Mutating a helical minibinder against a Thermofilaceae GIY-YIG domain-containing protein

Target sequence: MPVLRLVDVTPDTLTLPRKPCVYALLWVRSGKPVPIPRVLAVDPKGILYIASTENLKRRVASNLLKHLQAARQGARTQHRMHAFVIALQYTGMIDKVREDELQLAYKQYPDILTAARVERAVLAAYMKRYGEPPPMNLYLSKKHLLTQPLQPDPELLEALGLPRAT

Starting binder, 65 residues: MKEEIEFFKREYKKIFEKYMEGKINRKEFRKKVKELLKKIPEEAKEELKKRLAFFSIFELLELFS

Co-folded model of the target and the binder:
Amino acid sequence: MPVLRLVDVTPDTLTLPRKPCVYALLWVRSGKPVPIPRVLAVDPKGILYIASTENLKRRVASNLLKHLQAARQGARTQHRMHAFVIALQYTGMIDKVREDELQLAYKQYPDILTAARVERAVLAAYMKRYGEPPPMNLYLSKKHLLTQPLQPDPELLEALGLPRAT
Amino acid sequence: MKEEIEFFKREYKKIFEKYMEGKINRKEFRKKVKELLKKIPEEAKEELKKRLAFFSIFELLELFS
């Protein structure tokens, strides 16, 4: 599973897939994941946010990085911004997490439906382990996790320090 | 203090598992967590808020409101 620093995402050095993916944004400071307190346990992997997309390169380059830059330069919160950036602004974490402290972990899947099922399985496992969603997944409802298909990926779950399906 | 926080975590986990399994709805989940919070000393509640305020307090308040 690829993991890279968000500041290293450039056209010249790294290529992100234009394909469906599940991705996580990780908080890493001085080469170490920042432990994140959760209700039931401490997350040792620094997982701030989990999502899926039909096109990872577009979502990261055209939305995430652009919106994060704008927000750090004082742009007001807008509903069309990447949800991670909205959450950082709303919680005030934008003033505490440096851009060079963000890492992107991702895995590619055959199609968006599969990526969505895998994403739901990761979120379900996260919530089972920690008693709440990742801190930047502010409005994540558990309702669709109960009513829509899950597809656990043991490799991705292990990489994120999450329990495999029982 | 540690004992009261560990008690909260054990009881919260039971309530949360029922919620995630669909055995209780969001309204019942919120009610049970509010009742659980009344069973612990205010000092333990403040310590939990302090530990979680940075990352989790908004999510807890939303679930509880």
């Amino acid at each position: 599973m690829p993991v890279l620093r968000l500041v290293d995402v450039t056209p010249d050095t790294l290529t992100l897939p234009r394909k469906p993916c599940v991705y996580a944004l990780l908080w890493v400071r001085s080469g170490k994941p920042v432990p994140i307190p959760r209700v039931l346990a401490v997350d040792p992997k620094g997982i701030l946010y989990i999502a899926s997309t039909e096109n990872l390169k577009r979502r990261v380059a055209s939305n995430l990085l652009k919106h994060l830059q704008a927000a750090r330069q004082g742009a007001r919160t807008q509903h069309r911004m990447h949800a991670f950036v909205i959450a950082l602004q709303y919680t005030g974490m934008i003033d505490k997490v440096r851009e060079d402290e963000l890492q992107l972990a991702y895995k590619q899947y055959p199609d968006i439906l599969t990526a969505a099922r895998v994403e739901r399985a990761v979120l379900a496992a996260y919530m089972k382990r920690y008693g709440e969603p990742p801190p930047m997944n502010l409005y994540l409802s558990k309702k669709h996790l109960l009513t829509q298909p899950l597809q656990p990926d043991p490799e991705l779950l292990e990489a994120l320090g999450l329990p495999r399906a029982t | 203090m540690k004992e009261e926080i560990e008690f909260f975590k054990r009881e919260y986990k039971k309530i949360f598992e029922k919620y995630m399994e669909g055995k209780i709805n969001r309204k019942e989940f919120r009610k049970k967590v509010k009742e659980l919070l009344k069973k612990i000393p205010e000092e333990a509640k403040e310590e939990l808020k302090k530990r979680l305020a940075f990352f989790s307090i908004f999510e807890l308040l939303e679930l509880f409101s």

The binder's first helix lay against the target, with Tyr12 on target Val39, Leu40 and Gly131, and Phe16 and Met20 on target Met127. Binder Phe55, in a loop, sat among target Trp27, Ile36, Pro37, Met93 and Pro135. All structures and effects described here were computed, not measured. Mutations always refer to the binder, and each variant was compared with the working design, the best so far.

Variant 1. Met20→Leu/Lys31→Glu/Phe54→Pro changed residues that touched target Met127, nothing steadily, and target Met93, respectively. The combination was predicted to improve binding and became the working design. Leu20 and Pro54 kept the same partners, Glu31 stayed off the target, and the pose shifted. Proline may have stiffened the loop, but no mutation could be credited individually.

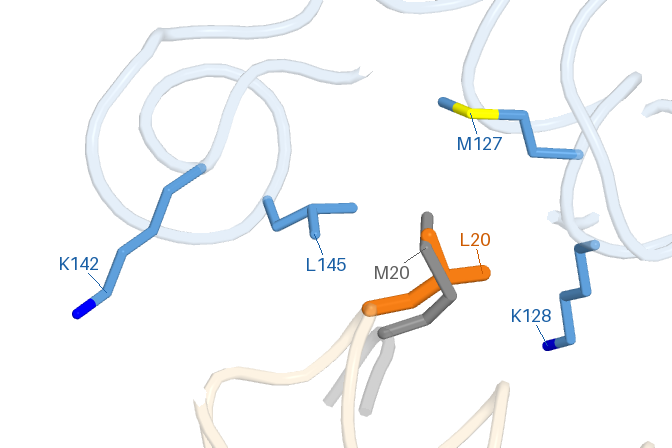
Met20→Leu near target Met127 and Lys142, with the old side chain gray, the new one orange and target residues blue. Dashes in these pictures mark polar contacts in a single prediction; the text goes by what most predictions agree on, which may be fewer bonds.

Variant 2. Lys9→Tyr/Leu20→Ile/Gly22→Asp altered the leucine on target Met127 and two peripheral residues: Lys9 grazed target Val39 and Leu40, and Gly22 target Leu146. This variant ranked far lower. Tyr9 packed on target Val39, Ile20 on Met127 and Lys142, and Asp22 lay against Leu146 and formed a salt bridge with Lys142. These gains did not explain the loss; removing a flexible loop glycine may have strained the binder.

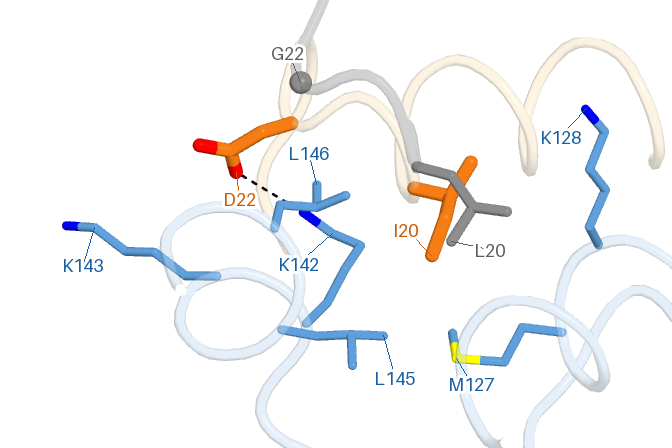
Leu20→Ile and Gly22→Asp with target Met127, Lys142 and Leu146.

Variant 3. Before Leu20→Tyr/Glu21→Gln/Leu60→Ala, Leu20 rested on target Met127, Glu21 brushed target Leu146, and Leu60 lay against target Glu132. The changes were expected to reduce affinity. Tyr20 reached both Met127 and Lys142 of the target and Gln21 still brushed Leu146, while Ala60 lost steady contact, a possible cost of its small size.

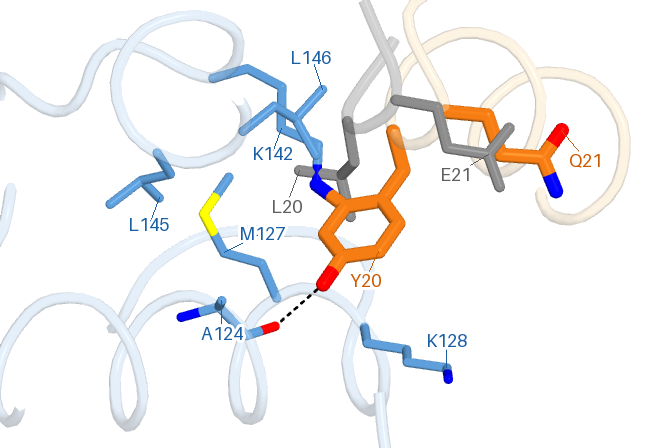
Leu20→Tyr and Glu21→Gln with target Met127, Lys142 and Leu146.

Variant 4. Phe16→Gly/Phe55→Leu/Ser56→Pro replaced the ring on target Met127 and Gly131, the ring beside target Trp27, and a serine hydrogen-bonded to target Glu132. The result was a much poorer predicted binder. In a shifted pose, Gly16 had no steady partner and Leu55 lost target Trp27 and a backbone hydrogen bond to Arg38. Pro56 took up a backbone bond to Arg38 and touched target Thr91 and Met136, probably too little to offset the missing rings.

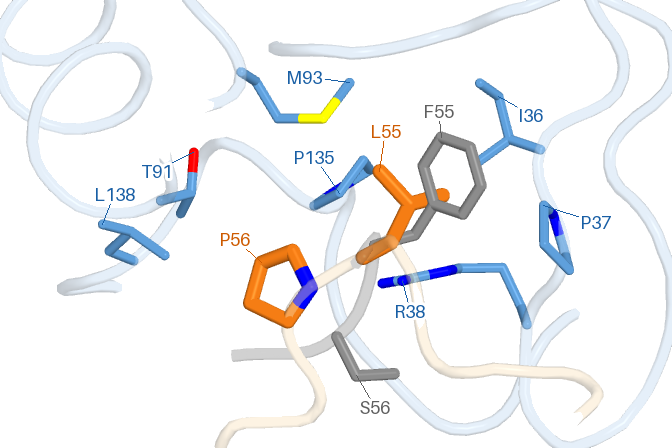
Phe55→Leu and Ser56→Pro with target Ile36, Pro37, Arg38 and Met93.

Variant 5. In Glu17→Arg/Leu20→Ala/Leu60→Met, the glutamate had no steady partner, while the leucines touched target Met127 and Glu132, respectively. The mutations were predicted to destabilize the complex. The pose moved: Arg17 stayed free, Met60 met target Tyr90 and Leu138, and Ala20 only skimmed target Lys142 and Leu146. Alanine was probably too short to cover Met127.

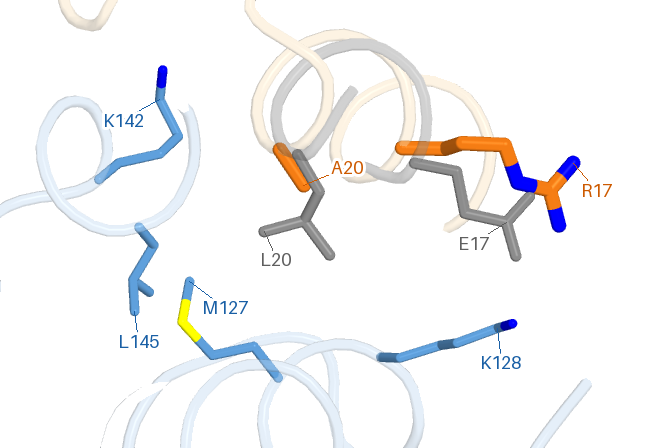
Leu20→Ala and Glu17→Arg with target Met127, Lys128 and Lys142.

Variant 6. Phe16→Met exchanged the ring lying on target Met127 and Gly131 for a flexible chain. Predicted binding was essentially unchanged, and the working design stayed. Met16 kept Met127 but not Gly131, suggesting that an aromatic ring was dispensable here.

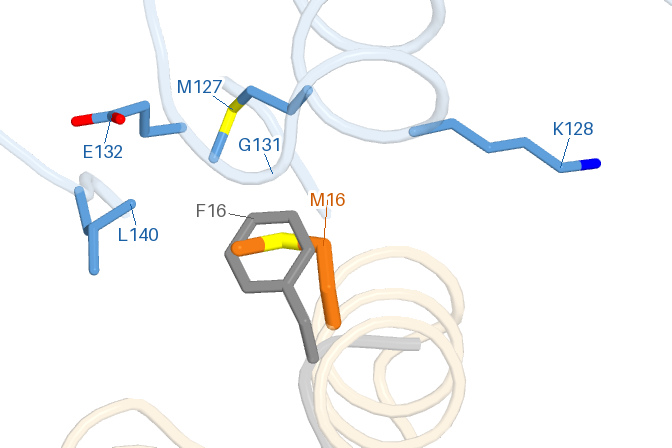
Phe16→Met with target Met127 and Gly131.

Variant 7. Lys9→Glu/Leu20→Val/Leu52→Phe involved the lysine at the edge of target Val39 and Leu40, the leucine on target Met127, and another on target Arg38 and Val39. Expected affinity fell sharply. Glu9 packed on target Leu40, but Val20 left Met127 for glancing contact with target Leu145 and Leu146, and Phe52 retained only Val39. Poorer fit at either former leucine could have contributed.

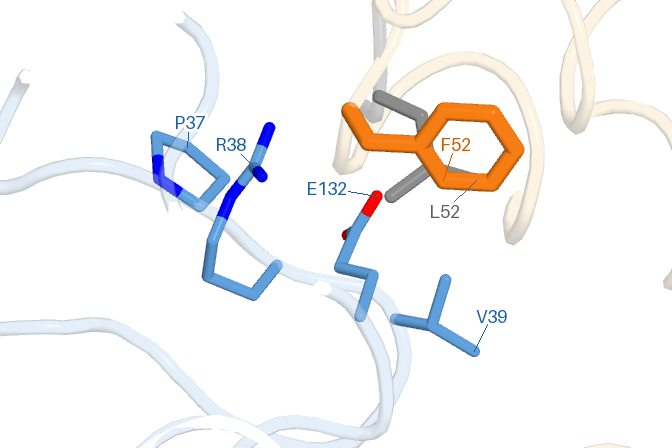
Leu52→Phe with target Arg38 and Val39.

Variant 8. Lys18→Gln removed a charge from a first-helix position with no steady target contact. The variant ranked about level and was not kept. Gln18 also stayed clear of the target, which likely explained the indifference.

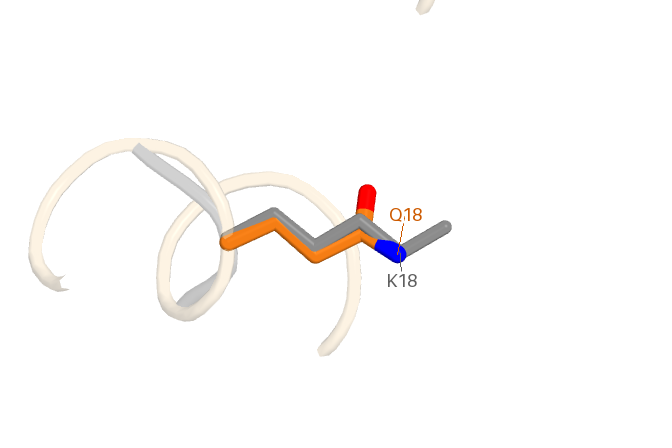
Lys18→Gln, with no target residue close enough to draw.

Variant 9. Arg26→Leu/Phe55→Lys/Ser56→Asn changed a noncontacting arginine, the phenylalanine in the target's Trp27 patch, and the serine bonded to target Glu132. Together they were predicted to impair binding severely. The pose shifted, placing Lys55 on target Tyr90 and Leu138, with Leu26 and Asn56 making no steady contact. A charged side chain probably suited the original nonpolar patch poorly.

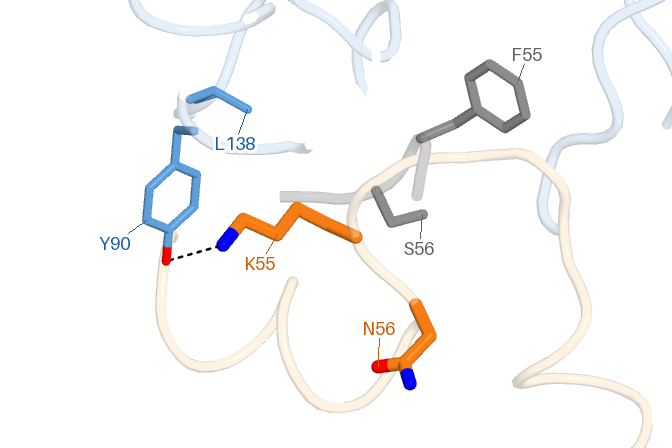
Phe55→Lys and Ser56→Asn with target Tyr90 and Leu138, the old binder laid onto the new pose.

Variant 10. Phe58→Lys replaced a residue that had touched target Thr91 at the start but had no steady partner in the working design. This mutation was expected to enhance affinity and was carried forward. Lys58 only grazed target Tyr90, so contacts did not account for the gain. A polar side chain may simply have suited this position better than an unused greasy ring.

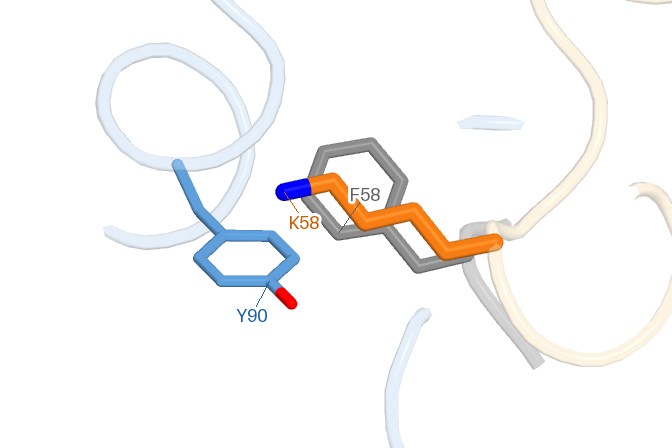
Phe58→Lys with target Tyr90.

Variant 11. Tyr12→Thr/Lys13→Ile/Phe16→Leu reworked the first helix. Tyr12 had packed on target Val39, Leu40 and Gly131 and hydrogen-bonded to the Gly131 backbone; Lys13 had touched Leu40, and Phe16 target Met127 and Gly131. The variant ranked far below the working design. It could not be placed reliably on the target, perhaps because smaller side chains left this face underfilled.

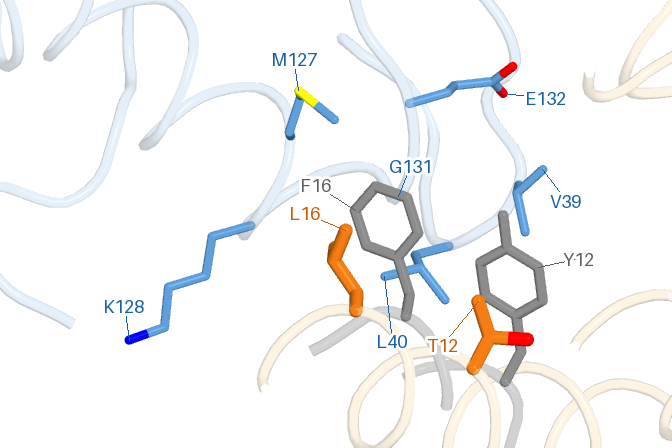
Phe16→Leu and Tyr12→Thr with target Val39, Leu40, Met127 and Gly131.

Variant 12. Tyr12→Gln/Lys13→Tyr/Leu60→Ile altered the two residues on target Leu40, along with a leucine now only skimming target Val39 and Glu132. The set was predicted to destabilize the complex greatly. Its pose was too uncertain for contacts to be read. Glutamine can hydrogen-bond but lacks tyrosine's broad ring, one possible cause among these changes.

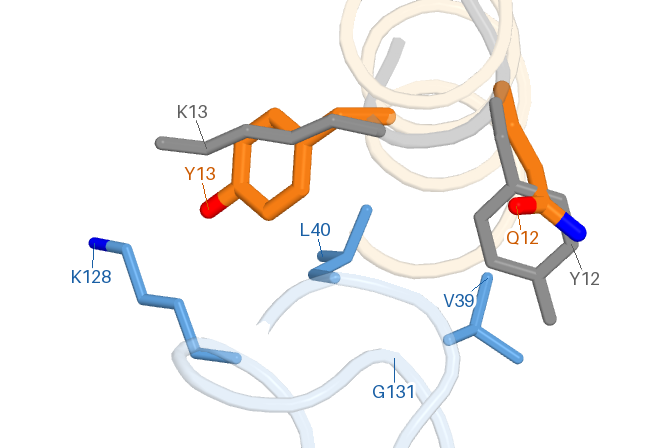
Tyr12→Gln and Lys13→Tyr with target Val39, Leu40 and Gly131, the variant laid onto the earlier design's pose.

Variant 13. Lys2→Glu reversed a charge near the binder's N-terminus, where there was no steady target contact. Expected affinity held about constant, and Lys2 was retained. Glu2 likewise found no partner, so charge here seemed unimportant.

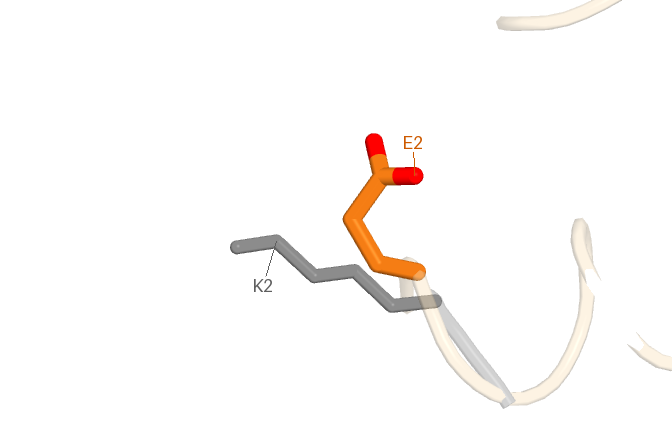
Lys2→Glu, with no target residue near enough to show.

Variant 14. Tyr12→Met changed only the tyrosine spanning target Val39, Leu40 and Gly131. It gave a far poorer predicted binder. Met12 still packed on Val39 and Leu40, and binder Leu20 gained target Lys128, but both the packing and the hydrogen bond at Gly131 vanished. Nonpolar bulk alone apparently could not replace the ring and its hydroxyl.

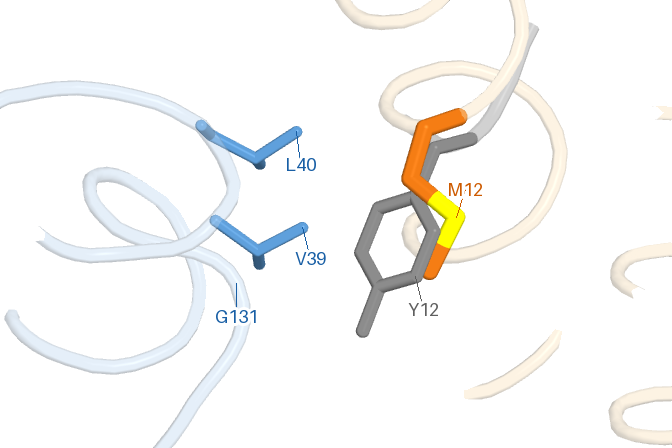
Tyr12→Met with target Val39, Leu40 and Gly131.

Variant 15. Lys13→Arg/Leu20→Val/Glu21→Leu replaced residues resting on target Leu40, resting on Met127 and brushing Leu146, respectively. This combination ranked lower. Arg13 kept Leu40 and added a hydrogen bond to the target Lys128 backbone, while Val20 and Leu21 only grazed Leu146. Valine again missed Met127, which may have outweighed the new bond.

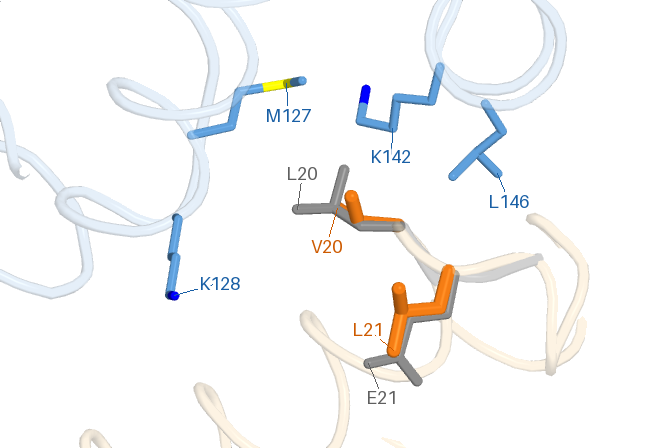
Leu20→Val and Glu21→Leu with target Met127 and Leu146.

Variant 16. Arg30→Leu put a nonpolar residue in the second helix, at a site without steady target contact. It made little difference to predicted binding and was set aside. Leu30 remained outside the interface, consistent with that result.

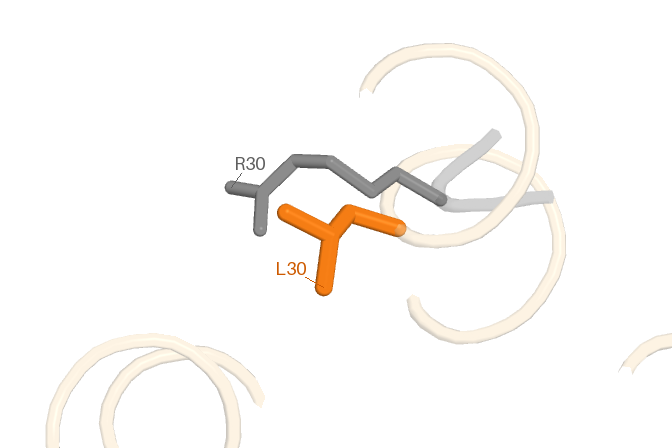
Arg30→Leu, with no target residue within drawing range.

Variant 17. Tyr12→Val shortened the side chain that covered target Val39 and Leu40 and bonded to Gly131. The mutation was predicted to impair binding drastically. No dependable pose emerged. Valine has neither tyrosine's reach nor its hydroxyl, so it probably could not bridge these target loops.

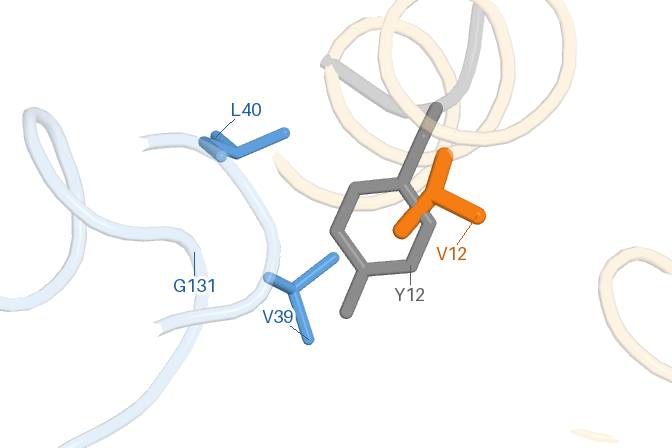
Tyr12→Val with target Val39, Leu40 and Gly131.

The best design was variant 10, carrying Met20→Leu/Lys31→Glu/Phe54→Pro/Phe58→Lys. It ranked far higher than the start and had a confidently predicted interface.

Final sequence: MKEEIEFFKREYKKIFEKYLEGKINRKEFREKVKELLKKIPEEAKEELKKRLAPFSIKELLELFS

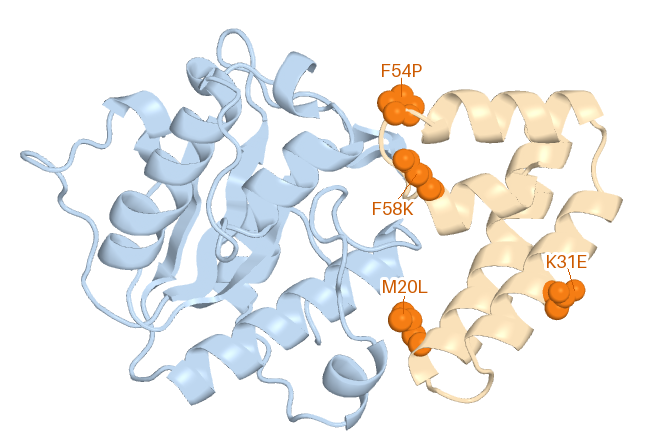
The final complex, with the target pale blue, the binder pale orange and side chains that differ from the start as orange spheres.

The predictions most clearly favored tyrosine at binder position 12, packing on target Val39 and Leu40 and hydrogen-bonding to the Gly131 backbone. Target Met127 appeared to want sizeable nonpolar partners: phenylalanine or methionine at binder position 16, and leucine at 20. They also favored keeping binder Phe55 in the target's Trp27, Ile36, Pro37 and Met93 patch, Leu52 on target Arg38 and Val39, and Ser56 bonded to target Glu132, although the evidence for positions 20, 52, 55 and 56 came only from combined mutations. Lysine was preferred to phenylalanine at peripheral position 58, while positions 2, 18 and 30 tolerated the changes tried. The predictions argued against replacing Tyr12, shrinking the side chains on target Met127, placing charge in the nonpolar patch, or counting on an added salt bridge or hydrogen bond to offset other losses.